The target was a heat-shock protein from the NPAAA clade, possibly just one domain of it.

Target sequence: MIREAENYRIEDEKFLRKANVMNALDLCVYKMKNALKNKEVKVKLSSKEKDRIDREITKATDLLDSAQQREIDVLENHLKELESSIFQQIIGRYV

Starting binder: MDELLEIARELMRVLLDPGSSESDENRVAGKMRDFFVRQGLSEDDASRLVKVWVNRYRAAAKRFPNSPKLAEKMVQIMYNAGVAIVRATNQ

Computed backbone of the complex, before any changes:
């Protein structure tokens, strides 16, 4: 009884954490799409940066399509990679 | 954004109701897709986002069918994510 109730709570928290990671990846995708669409941001991006953003959009979108079947660590690592690579490098160029 | 919260609640209600049909899910998904298009997402982006979200929250409904507190947390998570996406899309 007590162990079963604790297992439900653990599974609830794990599910909430995974949902939040997936939602953060959703937001990353739409921020990247906006960088390619917004005229003031787009003109500041090099062709290599645009190509990289396009590839990262595709990768994150494919990851999200299969996110149900993936370990949360895979999703979290990809989120960390996007934040350190695309968002740090792109944000740094506009500072 | 009251509209998005109402749609998110309706979606979660439909996903949790064993008497609901795929037609019911598609109707509510259509409301959400139309909402995001009105907020500035392309039709393709809105369709993909909603398709991914329906699959995500259907899995939640099947995993935790008798947890009203979790269902409300899922609605709030969905709502907050949608607000963030709309704001990011319009910047």
């Amino acid at each position: 009884m007590i162990r079963e109730a604790e297992n439900y709570r653990i599974e609830d928290e794990k599910f909430l954490r995974k949902a939040n990671v997936m939602n953060a990846l959703d937001l990353c995708v739409y921020k990247m799409k906006n960088a390619l669409k917004n005229k003031e941001v787009k003109v500041k991006l090099s062709s290599k940066e645009k190509d990289r953003i396009d590839r990262e959009i595709t990768k994150a979108t494919d990851l999200l399509d299969s996110a149900q079947q993936r370990e949360i660590d895979v999703l979290e690592n990809h989120l960390k990679e996007l934040e350190s690579s695309i968002f740090q490098q792109i944000i740094g160029r506009y500072v | 954004m009251d509209e998005l919260l109402e749609i998110a609640r309706e979606l979660m209600r439909v996903l949790l109701d064993p008497g609901s049909s795929e037609s019911d899910e598609n109707r509510v998904a259509g409301k959400m897709r139309d909402f995001f298009v009105r907020q500035g997402l392309s039709e393709d982006d809105a369709s993909r986002l909603v398709k991914v979200w329906v699959n995500r929250y259907r899995a939640a409904a099947k995993r935790f069918p008798n947890s009203p507190k979790l269902a409300e947390k899922m609605v709030q998570i969905m709502y907050n994510a949608g607000v963030a996406i709309v704001r990011a899309t319009n910047q």

All structures and binding effects below came from computational prediction, and none was measured at the bench.

## Variant 1: M78Q

M78, on the binder's helix 4, had no consistent contact with the target. I'd call M78Q a big winner for predicted binding, and it became the running best. Q78 hydrogen-bonded to target N23, while binder A59 and R63 gained packing against target F15, and binder M74 against target A19. Giving N23 an amide partner probably helped seat the surrounding surface.

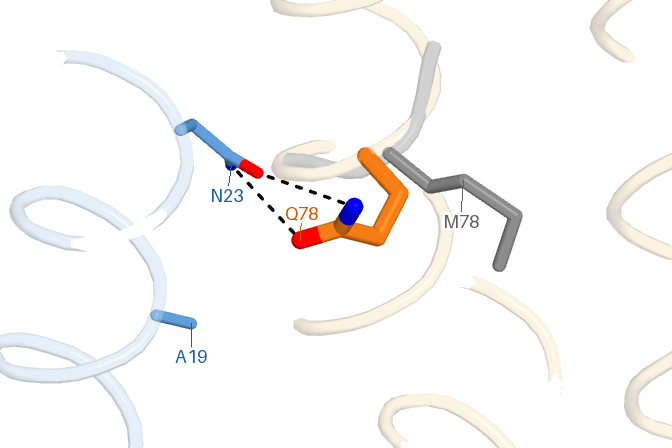
M78Q beside target A19 and N23, with the old side chain gray, the new one orange and target residues blue. Only one of the repeated predictions is pictured each time, with dashes for its possible hydrogen bonds; the text follows the consensus of the predictions, so the two can differ.

## Variant 2: M74F

M74, one turn back along helix 4, rested against target L16 and A19. Per the model, M74F probably enhanced recognition of the target, and it was carried forward. F74 kept both contacts and added target F15. A broad, rigid ring likely filled this hydrophobic patch better than flexible methionine.

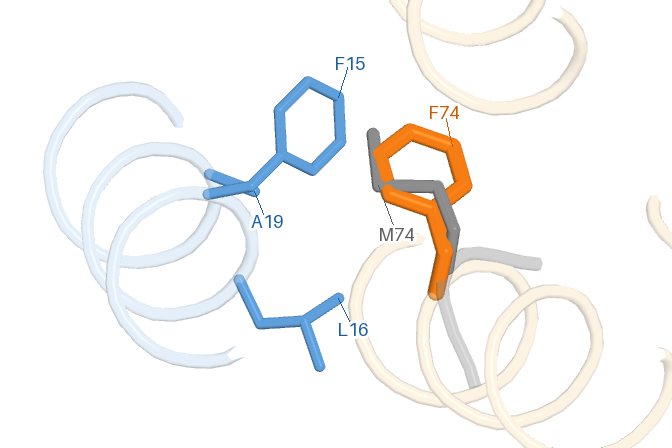
M74F with target F15, L16 and A19.

## Variant 3: L41K

L41 sat in a binder loop, against target Y30. In the L41K variant, predicted recognition was far poorer than in the running best, so leucine stayed. The model could not place this binder reliably, leaving no new contacts to interpret. My guess is that a charged side chain was costly where leucine had covered the tyrosine ring.

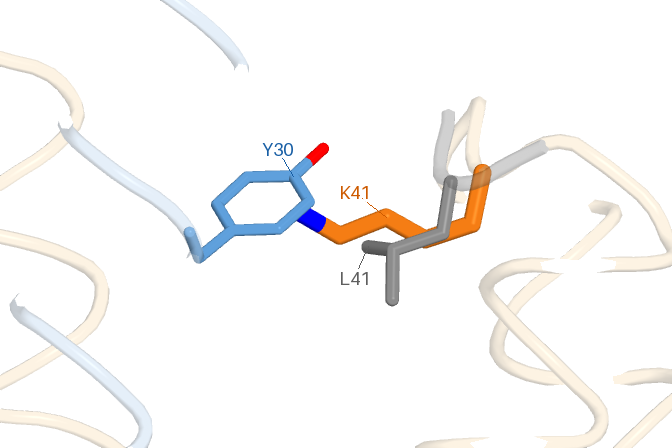
L41K near target Y30, with the variant overlaid on the earlier design's pose.

## Variant 4: K73S

K73 on helix 4 leaned on target L16. Against the running best, K73S roughly tied on predicted affinity and was not kept. Serine only grazed L16. Elsewhere, binder R56 picked up target Q68, and binder D45 lost a salt bridge to target K37. The lysine's packing seemed dispensable, perhaps because other binder residues also covered L16.

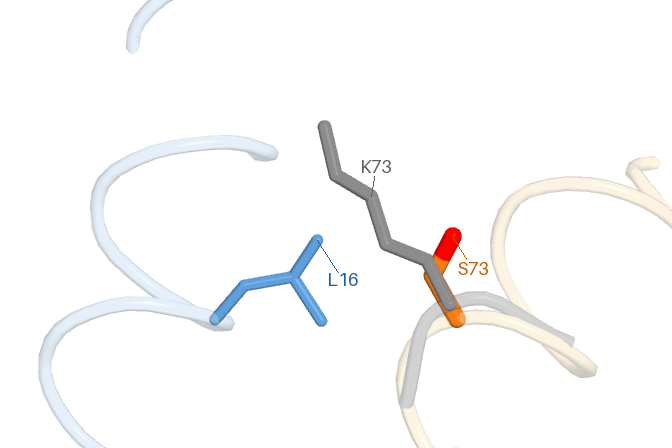
K73S next to target L16.

## Variant 5: Q76E

Q76, also on helix 4, made no lasting contact with the target. With Q76E, the binder was predicted to rank alongside the running best, which stayed unchanged. Glutamate found no partner either, so the added charge was presumably too far from the target to matter.

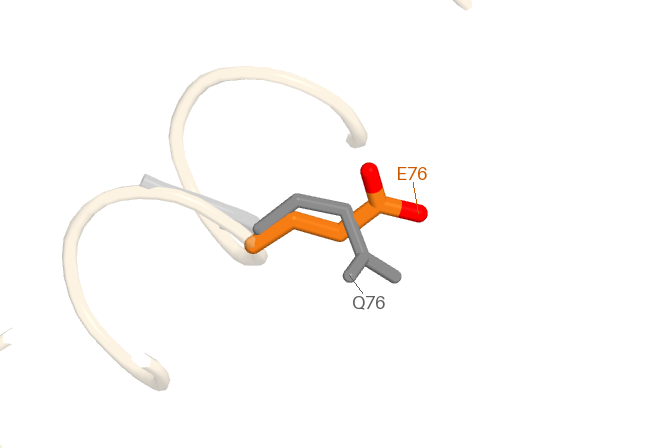
Q76E, with no target residue near enough to draw.

## Variant 6: Q78F

Binder Q78 supplied the hydrogen bond to target N23. I'd call Q78F a heavy loser for predicted binding, and it was dropped. F78 still lay against N23, and binder I77 gained contact with target A19, but the hydrogen bond was gone. With both methionine and phenylalanine well behind glutamine, this site apparently needed a polar partner more than hydrophobic bulk.

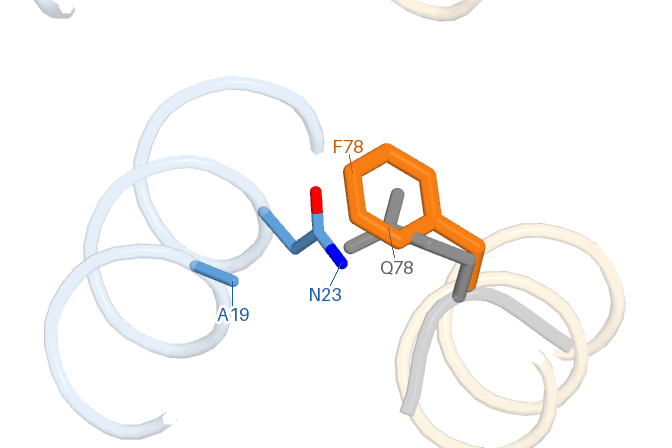
Q78F with target A19 and N23.

## Variant 7: R63H

R63 on the binder's helix 3 touched target E11 and F15 and formed a salt bridge with target D12. Per the model, R63H probably left recognition intact, and it was not adopted. Histidine contacted all three and hydrogen-bonded to D12, plausibly making it an adequate stand-in for arginine.

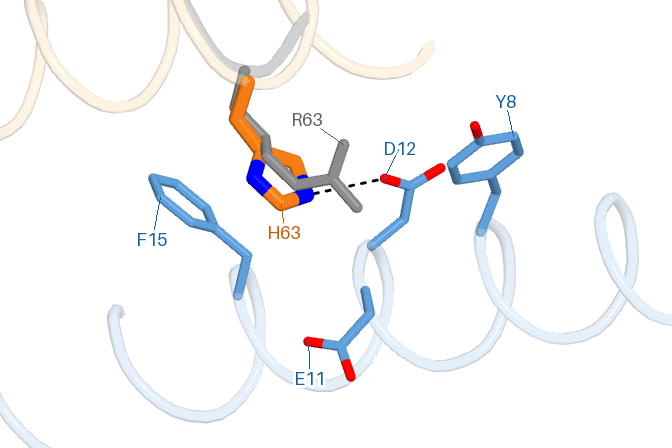
R63H among target Y8, E11, D12 and F15.

## Variant 8: R56M/A60F

On helix 3, R56 lay against target M22 and paired with the charge of target D26, while A60 touched target F15. In the R56M/A60F variant, modelled recognition was poorer than in the running best, and neither mutation was kept.

M56 contacted target A19 and M22, F60 stayed on F15, and binder L70 reached target L16. However, D26 lost both its salt bridge and its hydrogen bond from binder W53. The bridges from binder D45 and R63 to target K37 and D12 also disappeared. I suspect stranding D26 hurt, though crowding by F60 could have contributed too.

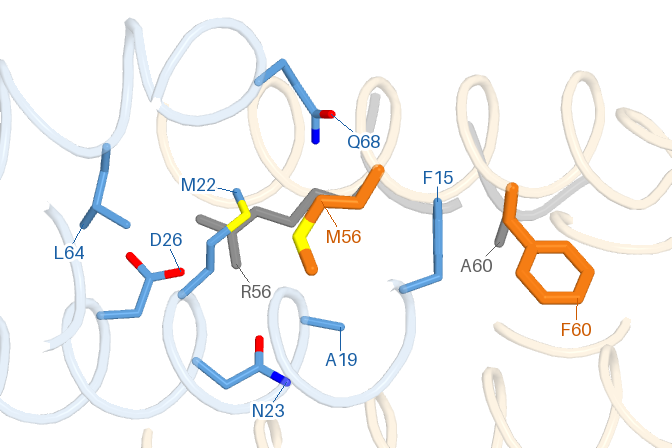
R56M/A60F with target residues including F15, A19, M22 and D26.

## Variant 9: Q91M

Q91, the binder's C-terminal residue, just brushed target N38. Against the running best, Q91M came out about even on computed affinity and was left behind. M91 made backbone hydrogen bonds with target N34 and N38. Such bonds do not require a methionine side chain, and at a likely mobile chain end they may have been worth little.

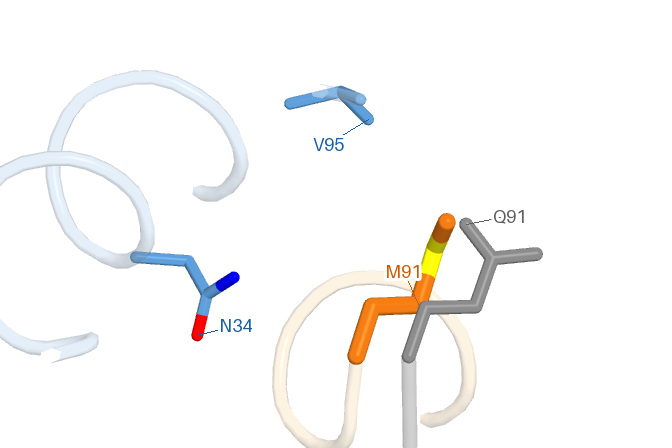
Q91M with target N34 and V95.

## Variant 10: R48L

R48 on helix 3 rested on target T61. With R48L, the binder likely ranked level with the running best in predicted binding, and arginine was retained. Leucine gave up T61 and hardly reached target K33, suggesting that the original contact contributed little.

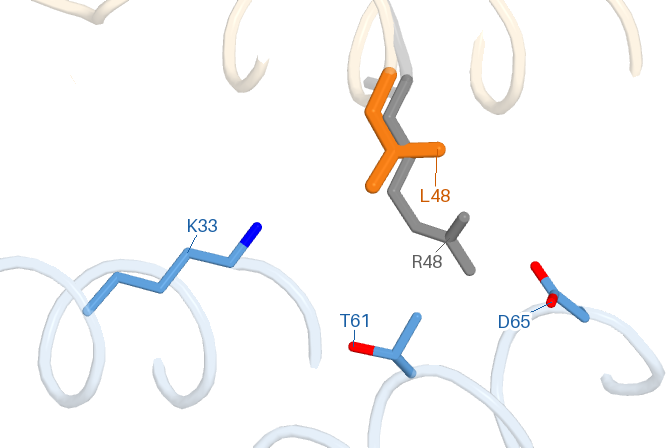
R48L near target K33, T61 and D65.

## Variant 11: D45Y/Q78F

D45 on helix 3 formed salt bridges with target K33 and K37, and binder Q78 hydrogen-bonded to target N23. I'd call D45Y/Q78F a loser for predicted binding, and the pair was discarded.

Y45 packed against target Y30 and F78 against N23, replacing those polar links. Binder L41 came off Y30, while binder A88 traded its backbone hydrogen bond to target N34 for Y30 contact. Q78F alone had fared worse still, so it could account for the loss, and I wouldn't conclude that D45Y was harmful.

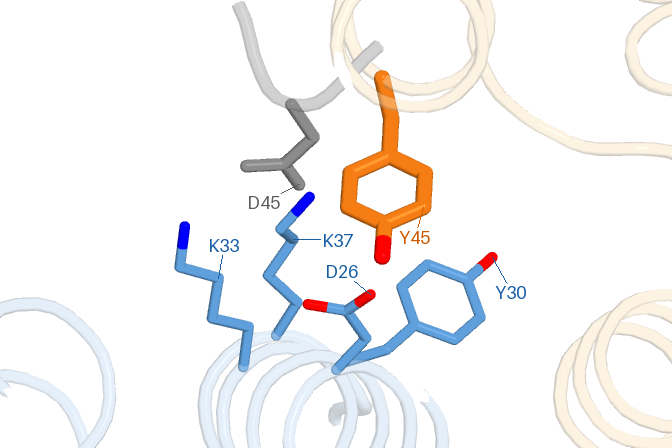
The D45Y mutation with target D26, Y30, K33 and K37.

## Variant 12: R63E

Binder R63 still bridged to target D12 and lay along target E11 and F15. Per the model, R63E probably left recognition about where it was, so the running best stood. E63 kept the F15 contact but put a negative charge close to E11 and D12. I would have expected a penalty, and the contacts don't explain its absence.

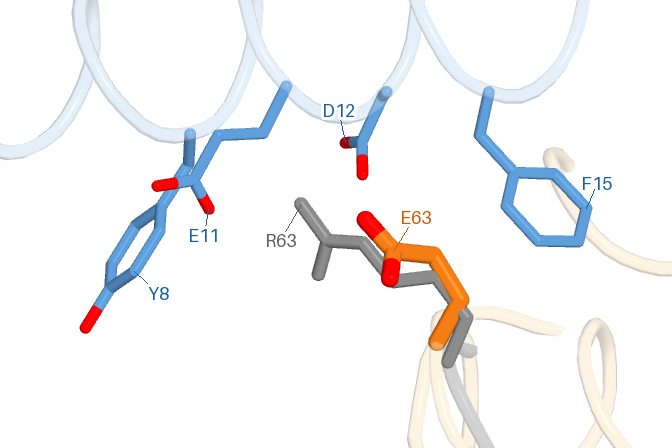
R63E with target Y8, E11, D12 and F15.

## Variant 13: R63K/T89V

Binder R63 had those same contacts, and T89 on helix 4 both touched and hydrogen-bonded to target Y30. In the R63K/T89V variant, predicted recognition improved over the running best, and both mutations were carried forward.

K63 stayed against target E11 and F15 without bridging to D12, and V89 kept only the packing on Y30. Binder D45 also lost its bridge to target K37. Swapping threonine's hydroxyl for a methyl may have suited the aromatic ring, and position 63 had been indifferent to earlier changes, but neither mutation was tested alone.

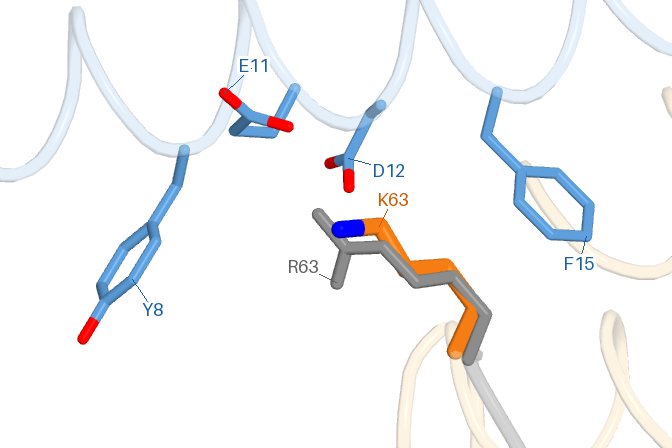
The R63K mutation with target Y8, E11, D12 and F15.

## Variant 14: I77F/A84G

On helix 4, I77 contacted target L16 and N20, and A84 contacted target L27. Against the running best, I77F/A84G about tied on predicted affinity and was not kept. F77 had the same partners, glycine scarcely reached L27, and binder A88 gained target Y30. Either both changes mattered little, or a larger ring offset glycine's lost packing and weaker helix preference.

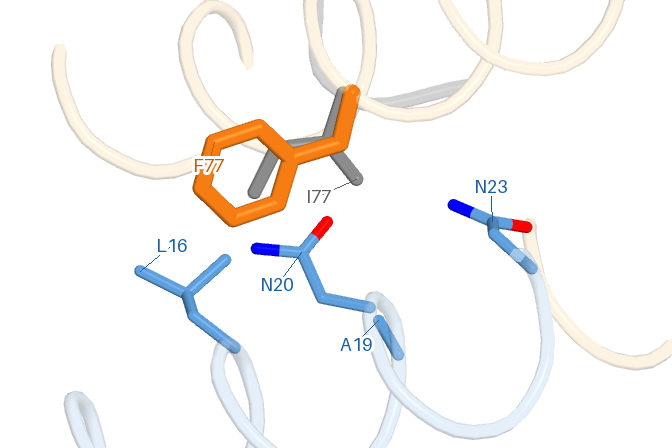
The I77F mutation with target L16, A19, N20 and N23.

## Variant 15: F64Q/I77F

F64, in the loop between helices 3 and 4, covered target D12, F15 and L16, while binder I77 met target L16 and N20. With F64Q/I77F, the binder was expected to rank alongside the running best, which again stayed.

F77 kept its partners, but Q64 had no stable contact, binder K63 left target E11, and binder F74 left L16. Meanwhile, binder N66 packed against and hydrogen-bonded to target Y8, and binder S67 hydrogen-bonded to D12. These new links may have compensated for the missing ring.

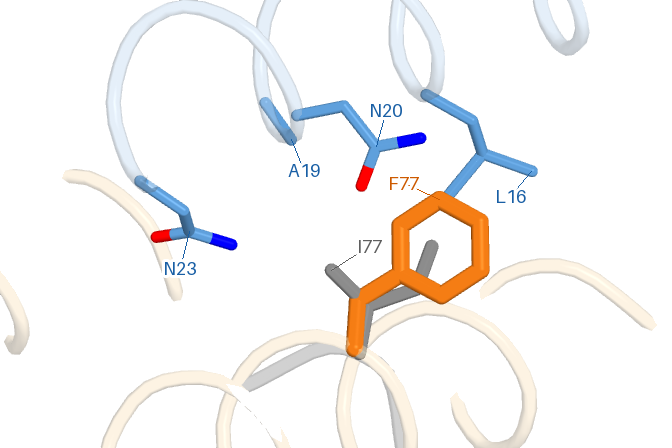
I77F from this pair, beside target L16, A19, N20 and N23.

## Variant 16: K63R/K73L

Binder K63 touched target E11 and F15, and binder K73 touched target L16. I'd call K63R/K73L a major loser for predicted binding, and it was rejected. No trustworthy bound arrangement emerged, so contacts could not explain the drop. Arginine at 63 had been tolerated earlier, which casts suspicion on K73L or the combination. Since K73S was neutral, simply losing that lysine was an unlikely cause.

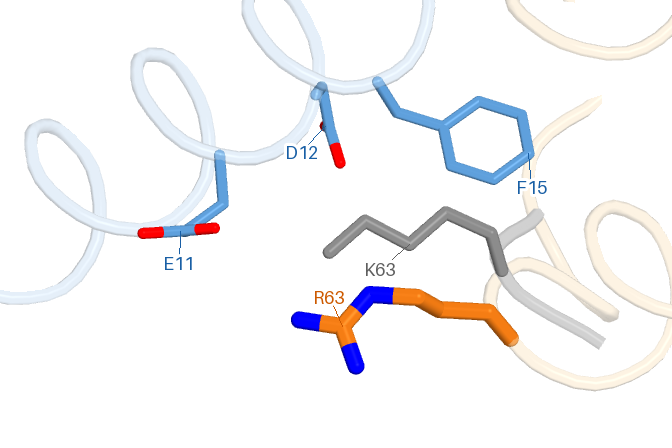
K63R near target E11, D12 and F15, with the variant superimposed on the earlier design's pose.

## What the predictions favored

The best design overall was M74F/M78Q/R63K/T89V, with a confidently modelled interface and far better predicted binding than the start.

Final binder: MDELLEIARELMRVLLDPGSSESDENRVAGKMRDFFVRQGLSEDDASRLVKVWVNRYRAAAKKFPNSPKLAEKFVQIQYNAGVAIVRAVNQ

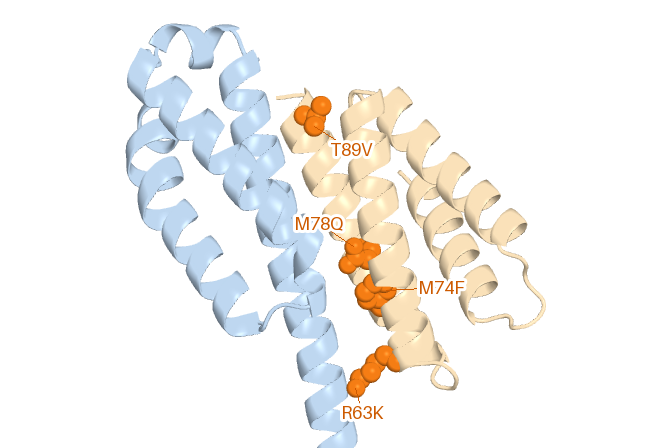
The final complex, with the target pale blue, the binder pale orange and side chains changed from the start as orange spheres.

The predictions favored a polar center flanked by hydrophobic packing. The clearest preferences were glutamine at binder position 78, hydrogen-bonding to target N23, and phenylalanine at 74, covering target F15, L16 and A19. I would also keep binder W53 and R56 as partners for target D26, though that evidence was less direct. Around target Y30, the best design used nonpolar binder residues L41, I85 and V89, with valine supported only as part of a pair.

Binder positions 48, 63, 76 and 91 tolerated the single mutations tried, and extra contacts did not reliably improve predicted binding. The changes to avoid were methionine or phenylalanine at 78, lysine at 41, and the combinations R56M/A60F and K63R/K73L.